The target was a carrier domain-containing protein from Actinomycetes: MTELDDTASVVLNTLSEVLGKPIGELRAREALATHGWDSLSSLEALSRLESRLAVTLDLRAYHAAHTVTALIDLVAAAATSNAGAGRRG

The starting antibody Fv, with heavy (HC) and light (LC) chains each numbered sequentially, was: VH: QVQLVQSGAEVKKPGSSVKVSCKASGGTFSKYIYSWVRQAPGQGLEYLGEVDPKKDIINYNKKFKGRVTITADKSTSTAYMELSSLRSEDTAVYYCARFDYPDDDDEPDYIYWGQGTMVTVSS VL: DVVMTQSPLSLPVTLGQPASISCRSSQSLLDSKGKSYLNWFQQRPGQSPRRLIYKASTRDSGVPDRFSGSGSGTDFTLKISRVEAEDVGVYYCMQDFLLPLTFGQGTKLEIK

Here is the predicted structure of the unmutated complex.
């Protein structure tokens, strides 16, 4: 699946679209809260990520992720498991 | 003084691989993002991907899906780009670039380029 | 991917006259603070690219003030108020809002 080779870009682009922030700013500041991350943007991002990557994310881990890197790691792990199992989200 | 010094020119056969290095000096290597851009003769610029050595995040242009591997070695302050399954269309100059995106919104952005590495793919 | 379209692709200019290069993106490059993430690069023959403008209108360090950038959102312009012999080369726009980073096709500026 093409999504497995570039999960980090999908996460960064999704955050960029939802938060109205360029990629460089997201990489410069790790803490999601500094970009206006709230319950609404979190839900919008979750919906887009699960749809674009055809995965189901662990919601406890998702809500515990407070940095851009933590989100990338979480989504990458889910995408790898899904590709290996042929899972449907 | 920031410098990005790339490895020398290479001549490769179709189907083989090439690995280009980009040694950085000036500043703390892992603080910055290293990107790879190529330019075929007489053609425009094309982004391949990038690495953030501190966060171990790598982004690829999906156009090169599965053929590009980008890595960084913090101990030698060197970024690498490897392109596999080479074709004649991969003949290009390959550039590394360092993009400095400041933490502070009011600080200027910086960009530094390597000198380029010519990779020629011919039978 | 964000498609960047430049015009013209070839630009012969008389020395000392103005030049203008257009760049259009397939989607907005505007952030929530009203900044547009559009860059202009100059590439002289045999050289690495050199950035002239970033964030649509901010001149990079050491770039002569005869170069200026304008535009917002999807439509951008690079202007050279008086073309000098050293300005010969290819000019590229590039967006750095979304991944992958994407470039326009380039505009070859020549002295006629």
């Amino acid at each position: 699946m093409t999504e497995l080779d570039d999960t980090a870009s999908v996460v960064l682009n999704t955050l960029s679209e939802v938060l109205g922030k360029p990629i460089g700013e997201l990489r410069a500041r790790e803490a999601l809260a500094t970009h206006g991350w709230d319950s609404l943007s979190s839900l919008e991002a979750l919906s887009r990520l699960e749809s674009r990557l055809a995965v189901t994310l662990d919601l406890r881990a998702y809500h515990a992720a407070h940095t851009v890197t933590a989100l990338i790691d979480l989504v990458a792990a889910a995408a790898t498991s899904n590709a290996g199992a042929g899972r449907r989200g | 003084q920031v410098q990005l010094v790339q490895s020398g020119a290479e001549v490769k056969k179709p189907g083989s691989s090439v690995k280009v290095s980009c040694k950085a000096s000036g500043g703390t290597f892992s603080k910055y993002i290293y990107s790879w851009v190529r330019q075929a003769p007489g053609q425009g610029l094309e982004y391949l991907g990038e690495v953030d050595p501190k966060k171990d995040i790598i982004n690829y242009n999906k156009k090169f899906k599965g053929r590009v591997t980008i890595t960084a070695d913090k101990s030698t302050s060197t970024a690498y780009m490897e392109l596999s399954s080479l074709r004649s269309e991969d003949t290009a100059v390959y550039y590394c670039a360092r993009f400095d995106y400041p933490d502070d919104d009011d600080e200027p952005d910086y960009i530094y380029w390597g000198q380029g590495t010519m990779v020629t793919v011919s039978s | 991917d964000v498609v960047m379209t430049q015009s013209p692709l070839s630009l012969p200019v008389t020395l000392g006259q103005p030049a203008s290069i257009s760049c259009r993106s397939s989607q907005s490059l505007l952030d929530s603070k009203g900044k547009s993430y559009l860059n202009w690069f100059q590439q002289r023959p045999g050289q690495s690219p050199r950035r002239l403008i970033y964030k649509a209108s901010t001149r990079d360090s050491g770039v002569p003030d005869r170069f200026s950038g304008s535009g917002s959102g999807t439509d951008f312009t690079l202007k050279i108020s008086r073309v000098e012999a050293e300005d010969v080369g290819v000019y590229y726009c590039m967006q750095d809002f979304l991944l992958p980073l994407t470039f326009g096709q380039g505009t070859k500026l020549e002295i006629k």

All structures and outcomes here were computed, so each verdict reflects a predicted interface and not a laboratory measurement.

The first candidate swapped LC Ser32 to Met and LC Leu99 to Lys, and against the starting design the computed effect on binding was strongly negative. In CDR-L1, Ser32 had hydrogen-bonded to the backbone of target Gly20. In CDR-L3, Leu99 had nestled against target Ser9, Leu12 and Ile23, with its backbone bonded to Asn13. The altered binder could not be placed reliably, so its contacts were unknown. A charge on that largely nonpolar patch was a plausible cause, though Met32 may have shared the blame. Both swaps were dropped.

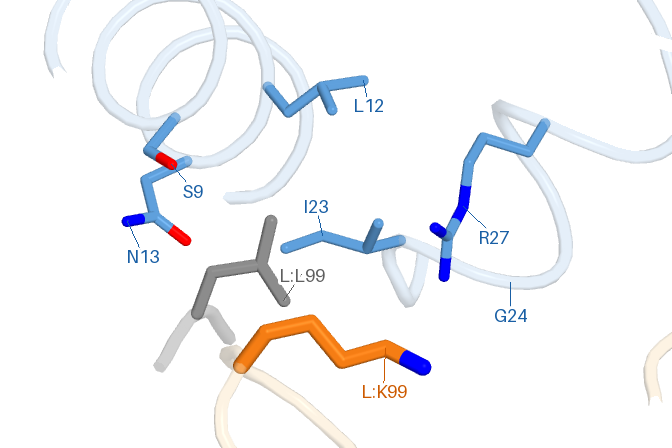
LC Leu99 to Lys, old side chain gray and new orange, with target Ser9, Leu12, Asn13, Ile23, Gly24 and Arg27 in blue. Only one of the repeated predictions is pictured each time, with dashes for its possible hydrogen bonds; some don't hold up in repeat predictions, and the text doesn't count them.

Swapping LC Ser32 to Asn and LC Leu98 to His pushed predicted binding downward. Asn32 kept the backbone bond to target Gly20 and reached Leu19 and Lys21. However, LC His98 only grazed target Asn13, where leucine had rested, and HC Asp105 lost its salt bridge to target Arg29. These losses may have outweighed the gains, and the starting sequence remained the working design.

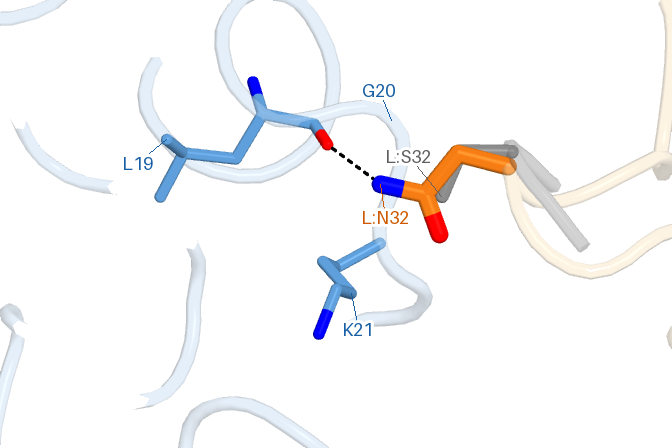
LC Ser32 to Asn, beside target Leu19, Gly20 and Lys21.

With HC Asp103 to Glu and LC Leu98 to Phe introduced, the modelled affinity rose. In CDR-H3, Asp103 had hardly reached target Ala28 and Arg29, whereas the longer glutamate lay against Arg29 and bonded to it through its own backbone. The broad ring of LC Phe98 extended contact from target Asn13 to Ser16 and Glu17 along the helix. Either gain could have mattered, and together they came at the small cost of a hydrogen bond from LC Ser32 to target Gly20. Both swaps entered the working design.

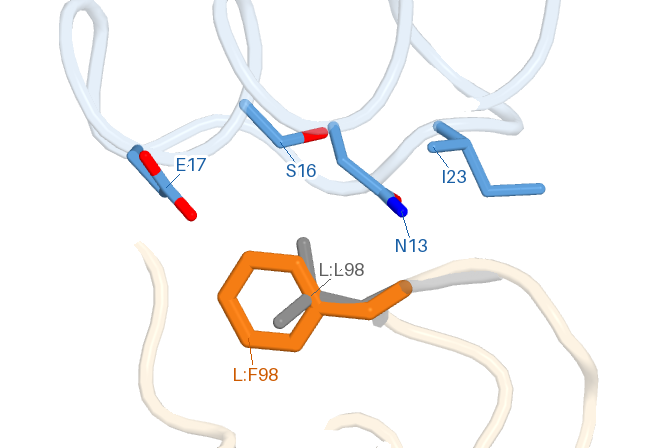
LC Leu98 to Phe, with target Asn13, Ser16, Glu17 and Ile23.

When HC Glu103 to Trp and HC Asp105 to Lys were present, the binder's predicted hold stayed about the same. Trp103 gave up the contacts with target Arg29 and found no lasting replacement. HC Lys105 removed a negative charge near target Glu25 but merely brushed Arg29. Lost contact and relieved repulsion may have cancelled, and neither swap was kept.

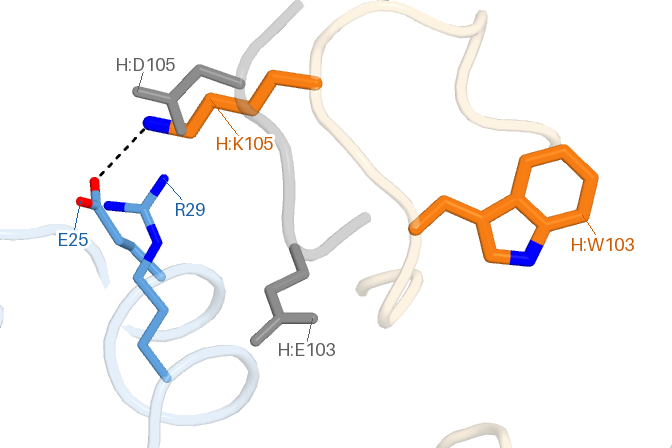
HC Glu103 to Trp and HC Asp105 to Lys near target Glu25 and Arg29, with the old binder laid onto the new pose.

Computed against the working design, LC Ser32 to Glu with LC Phe98 to Arg was flat for binding. Glu32 formed a salt bridge with target Lys21 but also approached Glu25, so attraction came with repulsion. LC Arg98 left target Asn13, yet still lay along Ser16 and Glu17 and hydrogen-bonded to Ser16. Each position seemed to trade one advantage for another, and the working design stood.

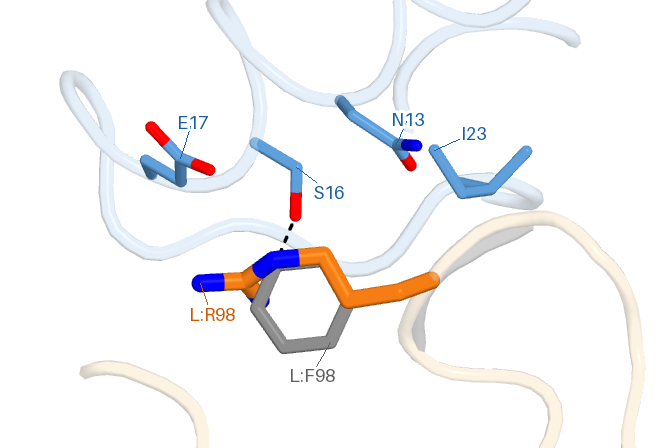
LC Phe98 to Arg, with target Asn13, Ser16, Glu17 and Ile23.

Changing LC Tyr37 to Ile and LC Phe97 to Ile moved predicted binding basically nowhere. Both isoleucines still pressed against target Pro22. LC Ile97 preserved the backbone bond to target Ile23, lost contact with Lys21 and gained a bond from its backbone to Ser16. The proline apparently accepted branched hydrophobic neighbours about as readily as rings. The swaps were not carried forward.

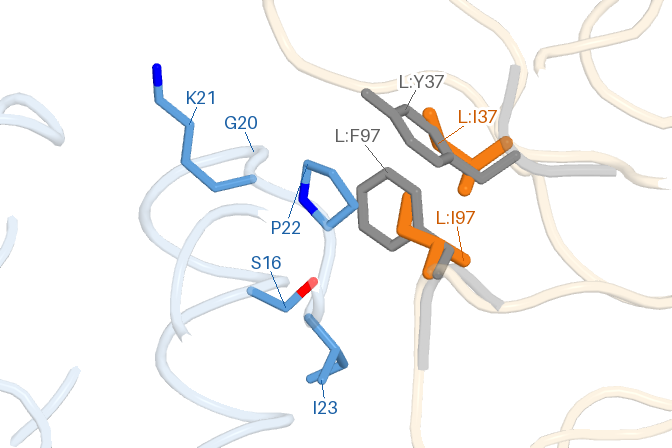
LC Phe97 to Ile and LC Tyr37 to Ile, around target Ser16, Gly20, Lys21, Pro22 and Ile23.

With HC Ile57 to Tyr and LC Phe97 to Trp introduced, the computed affinity fell sharply. In CDR-H2, Tyr57 retained isoleucine's contacts with target Thr69 and Ile72, reached Ala8 and hydrogen-bonded to Asp73. LC Trp97 added target Gly20 to the existing contacts. Elsewhere, HC Lys55 stopped resting against target Glu30, and HC Asn59 lost a hydrogen bond to target Ser9. The extra bulk may have disturbed the surrounding fit, a reminder that added contacts need not help. The candidate was discarded.

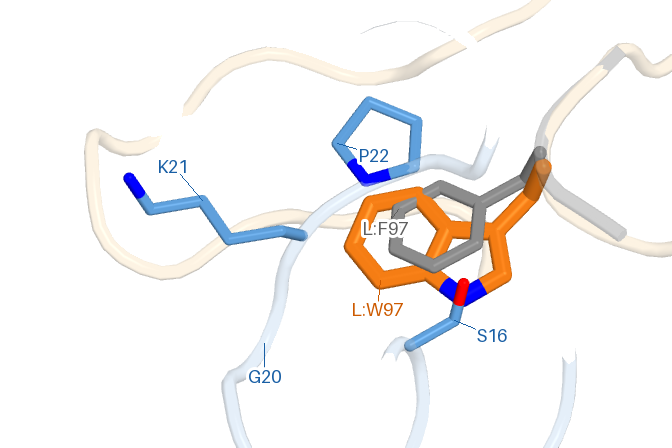
LC Phe97 to Trp, with target Ser16, Gly20, Lys21 and Pro22.

Given HC Asp105 to Glu and LC Phe98 to Tyr, the binder's modelled grip was essentially unchanged. Both swaps conserved the local chemistry: HC Glu105 still put a negative charge near target Glu25, and LC Tyr98 covered target Asn13, Ser16 and Glu17 as phenylalanine had. A new hydrogen bond between LC Tyr37 and target Glu25 brought no evident benefit, and neither swap was adopted.

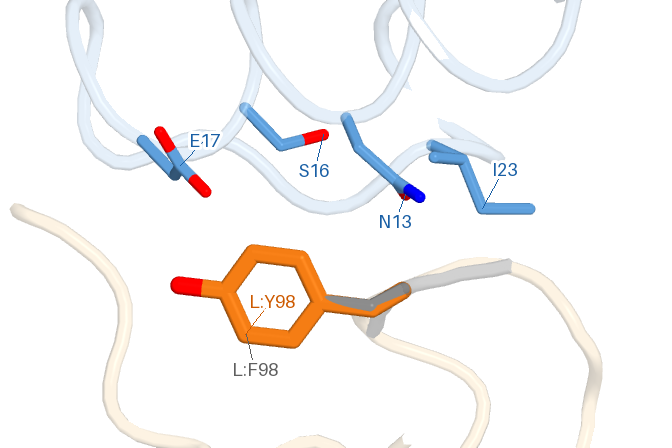
LC Phe98 to Tyr, beside target Asn13, Ser16, Glu17 and Ile23.

The next candidate combined HC Lys31 to Asn, LC Ser32 to Asn and LC Asp96 to Thr, and the computed effect on binding was positive. LC Asn32 kept the backbone bond to target Gly20 and used its amide to bond to the backbone of Leu19. HC position 31 had no stable contact before or after, and LC position 96 only skimmed target Pro22 and Ile23 in either form. The new bond was the visible gain, but it had also appeared in the unsuccessful candidate with LC His98, so removing the two charges may have contributed. All three swaps joined the working design.

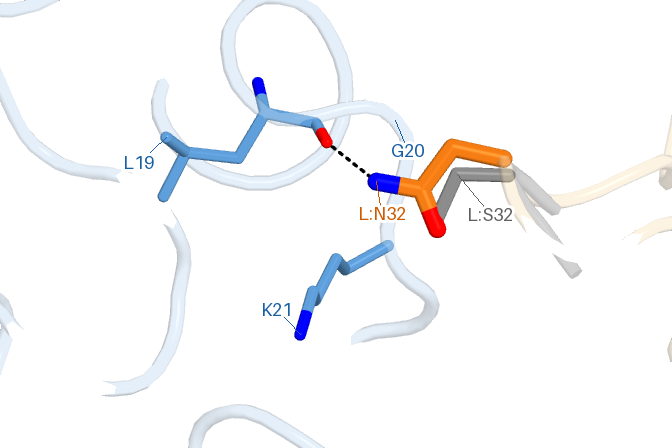
LC Ser32 to Asn, with target Leu19, Gly20 and Lys21.

Swapping HC Asn59 to Ser and HC Tyr101 to Thr pushed predicted binding neither way. The shorter Ser59 lost the hydrogen bond to target Ser9, while HC Thr101 stayed against target Gly24 but no longer reached Arg27. LC Leu99 also slipped off target Leu12. The contacts did not explain why these losses cost so little, and the working design was left alone.

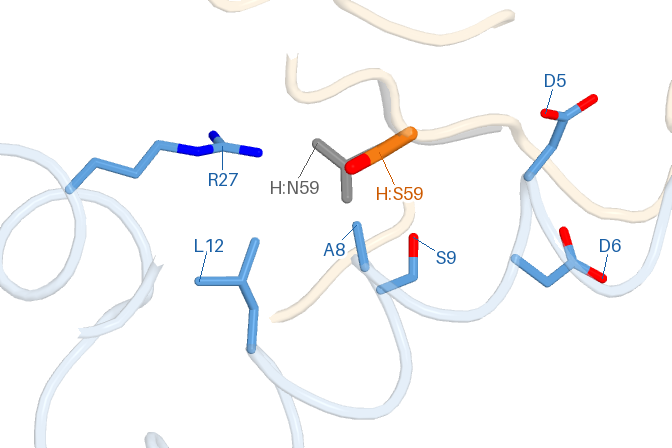
HC Asn59 to Ser, among target Asp5, Asp6, Ala8, Ser9, Leu12 and Arg27.

With HC Glu50 to Asp and LC Asp31 to Ser introduced, the expected affinity rose. The shorter HC Asp50 maintained the salt bridge to target Arg27. LC Asp31 had sat close to target Glu25, and neutral serine removed that pairing of like charges while only brushing target Gly20 and Pro22. HC Tyr60 also settled against target Asp5, and LC Asn32 against target Lys21. Relief of repulsion was a reasonable explanation, although the swaps were not tested separately. Both were carried forward.

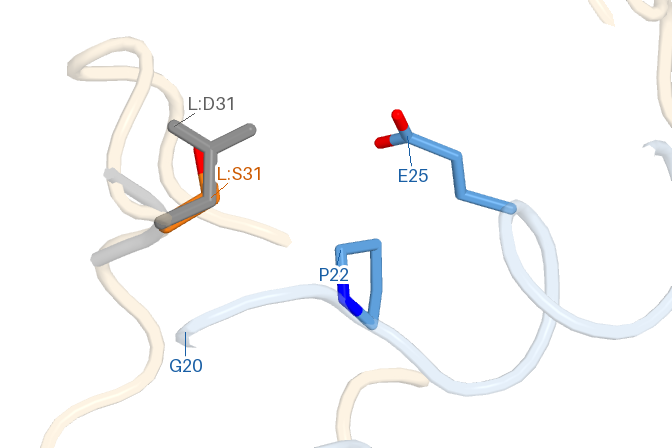
LC Asp31 to Ser, near target Gly20, Pro22 and Glu25.

When HC Ile33 to Val and LC Phe98 to Leu were present, the predicted hold barely changed. Val33 rested against target Arg27 as isoleucine had. LC Leu98 kept target Asn13 but let go of Ser16 and Glu17, while HC Tyr101 gained packing and a hydrogen bond with target Arg27. Either that gain compensated, or the ring at LC position 98 mattered less than its contacts suggested. The working design kept its isoleucine and phenylalanine.

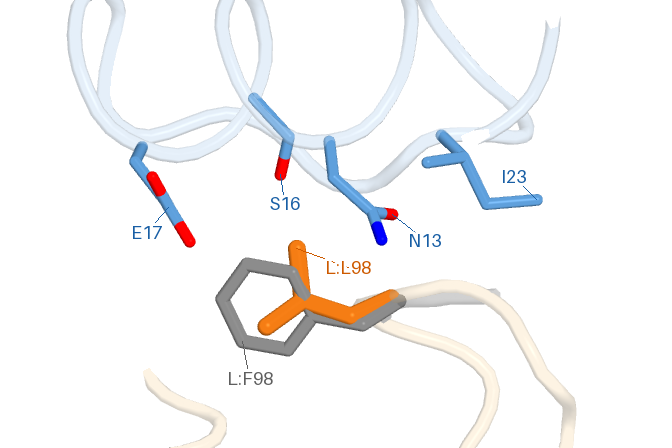
LC Phe98 to Leu, with target Asn13, Ser16, Glu17 and Ile23.

Computed against the working design, HC Lys55 to Tyr with HC Asp56 to Asn was neutral for binding. Lys55 had formed a salt bridge with target Glu30 and a hydrogen bond to the backbone of Arg27. Tyrosine lost both but laid its ring against target Glu30 and Thr69, perhaps an even exchange. HC position 56 made no persistent contact either way. Neither swap was retained.

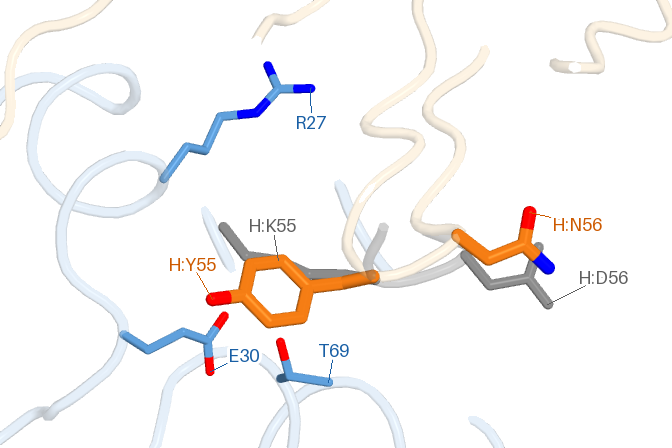
HC Lys55 to Tyr and HC Asp56 to Asn, near target Arg27, Glu30 and Thr69.

Changing LC Ser31 to His and LC Lys33 to Asp drove modelled binding downward. Lys33 had formed a salt bridge with target Glu25, despite lying near the target's positive Lys21 and Arg29, and aspartate found no steady partner. LC His31 hydrogen-bonded to target Glu25 and leaned on Lys21 and Pro22. That apparently failed to offset the lost bridge, or the packing lost by HC Tyr60 and LC Asn32. The candidate was set aside.

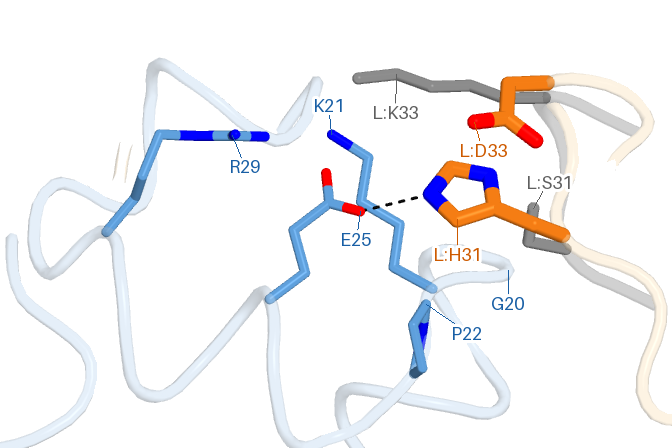
LC Ser31 to His and LC Lys33 to Asp, with target Gly20, Lys21, Pro22, Glu25 and Arg29.

With HC Ile57 to Phe and LC Phe97 to Trp introduced, the predicted affinity fell. Phe57 met target Thr69 and Ile72 just as isoleucine had, and LC Trp97 exchanged contact with target Ser16 for Gly20. These modest changes did not explain the decline. Enlarging both positions had now been unfavorable twice, which suggested limited room without showing which one was responsible. Both swaps were dropped.

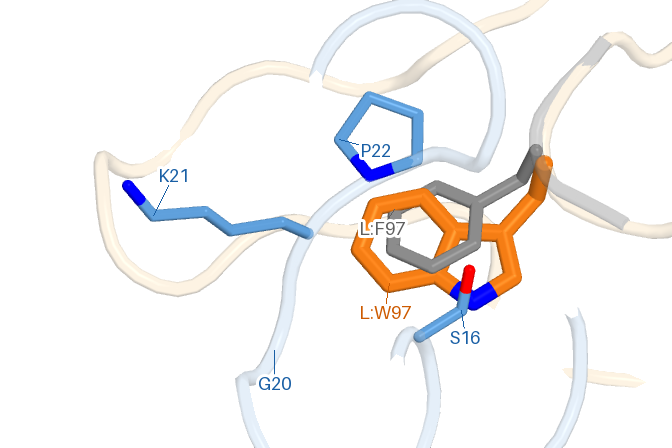
LC Phe97 to Trp, beside target Ser16, Gly20, Lys21 and Pro22.

Given HC Lys55 to Ser, LC Asn32 to Thr and LC Phe98 to His, the binder's computed hold loosened. Small, neutral Ser55 lost the links to target Arg27 and Glu30 without the packing that tyrosine had offered. LC Thr32 kept target Gly20 but lost Leu19 and Lys21, and LC His98 again scarcely reached target Asn13. All three positions shed contacts, so none could be blamed alone, and the working design stood.

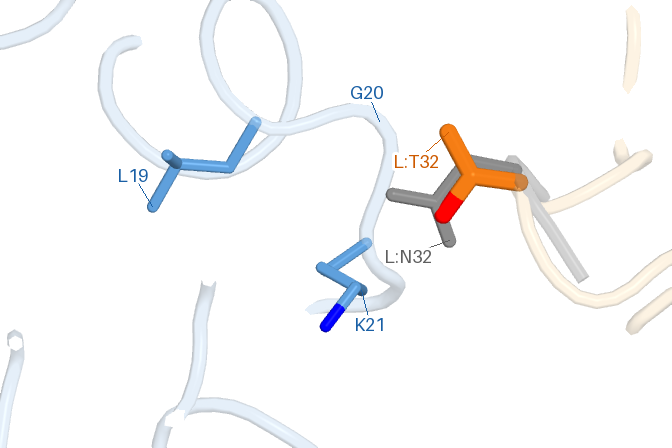
LC Asn32 to Thr, with target Leu19, Gly20 and Lys21.

The best design carried HC Lys31 to Asn, Glu50 to Asp and Asp103 to Glu, together with LC Asp31 to Ser, Ser32 to Asn, Asp96 to Thr and Leu98 to Phe. It was predicted to bind far better than the start, with a confidently modelled interface.

Its sequence was: VH: QVQLVQSGAEVKKPGSSVKVSCKASGGTFSNYIYSWVRQAPGQGLEYLGDVDPKKDIINYNKKFKGRVTITADKSTSTAYMELSSLRSEDTAVYYCARFDYPEDDDEPDYIYWGQGTMVTVSS VL: DVVMTQSPLSLPVTLGQPASISCRSSQSLLSNKGKSYLNWFQQRPGQSPRRLIYKASTRDSGVPDRFSGSGSGTDFTLKISRVEAEDVGVYYCMQTFFLPLTFGQGTKLEIK

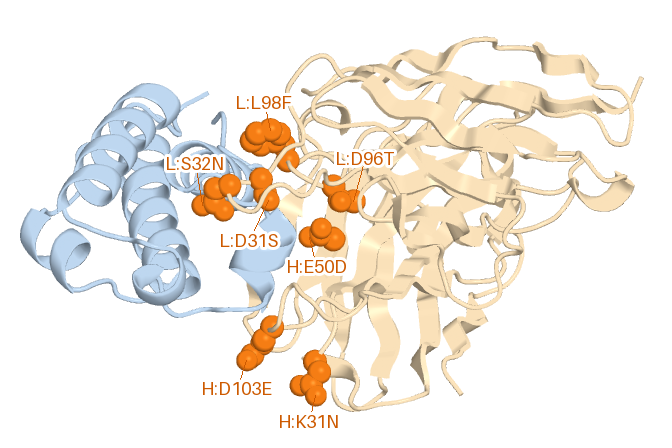
The whole final complex, target pale blue and binder pale orange, with side chains that differ from the start as orange spheres.

The predictions favored a hydrophobic CDR-L3: LC Leu99 against target Ser9 and Ile23, and Phe or Ile at LC position 97 against target Pro22, with its backbone bonded to Ile23. At LC position 98, Phe or Tyr covered target Asn13, Ser16 and Glu17, though candidates with Leu or Arg did about as well. In CDR-L1, they favored a small neutral residue at LC position 31, LC Asn32 for the backbone of target Leu19 and Gly20, and positive LC Lys33 for target Glu25.

On the heavy chain, they favored an acid at HC position 50 for target Arg27, HC Glu103 against target Arg29, and compact HC Ile57 against target Thr69 and Ile72. HC position 55 suited a side chain long enough to reach target Glu30.

The predictions argued against Lys at LC position 99 with Met at 32, His at LC position 98, Asp at LC position 33, and an aromatic HC position 57 paired with LC Trp97. Because every candidate combined swaps, these preferences were firmer for the combinations than for any single residue.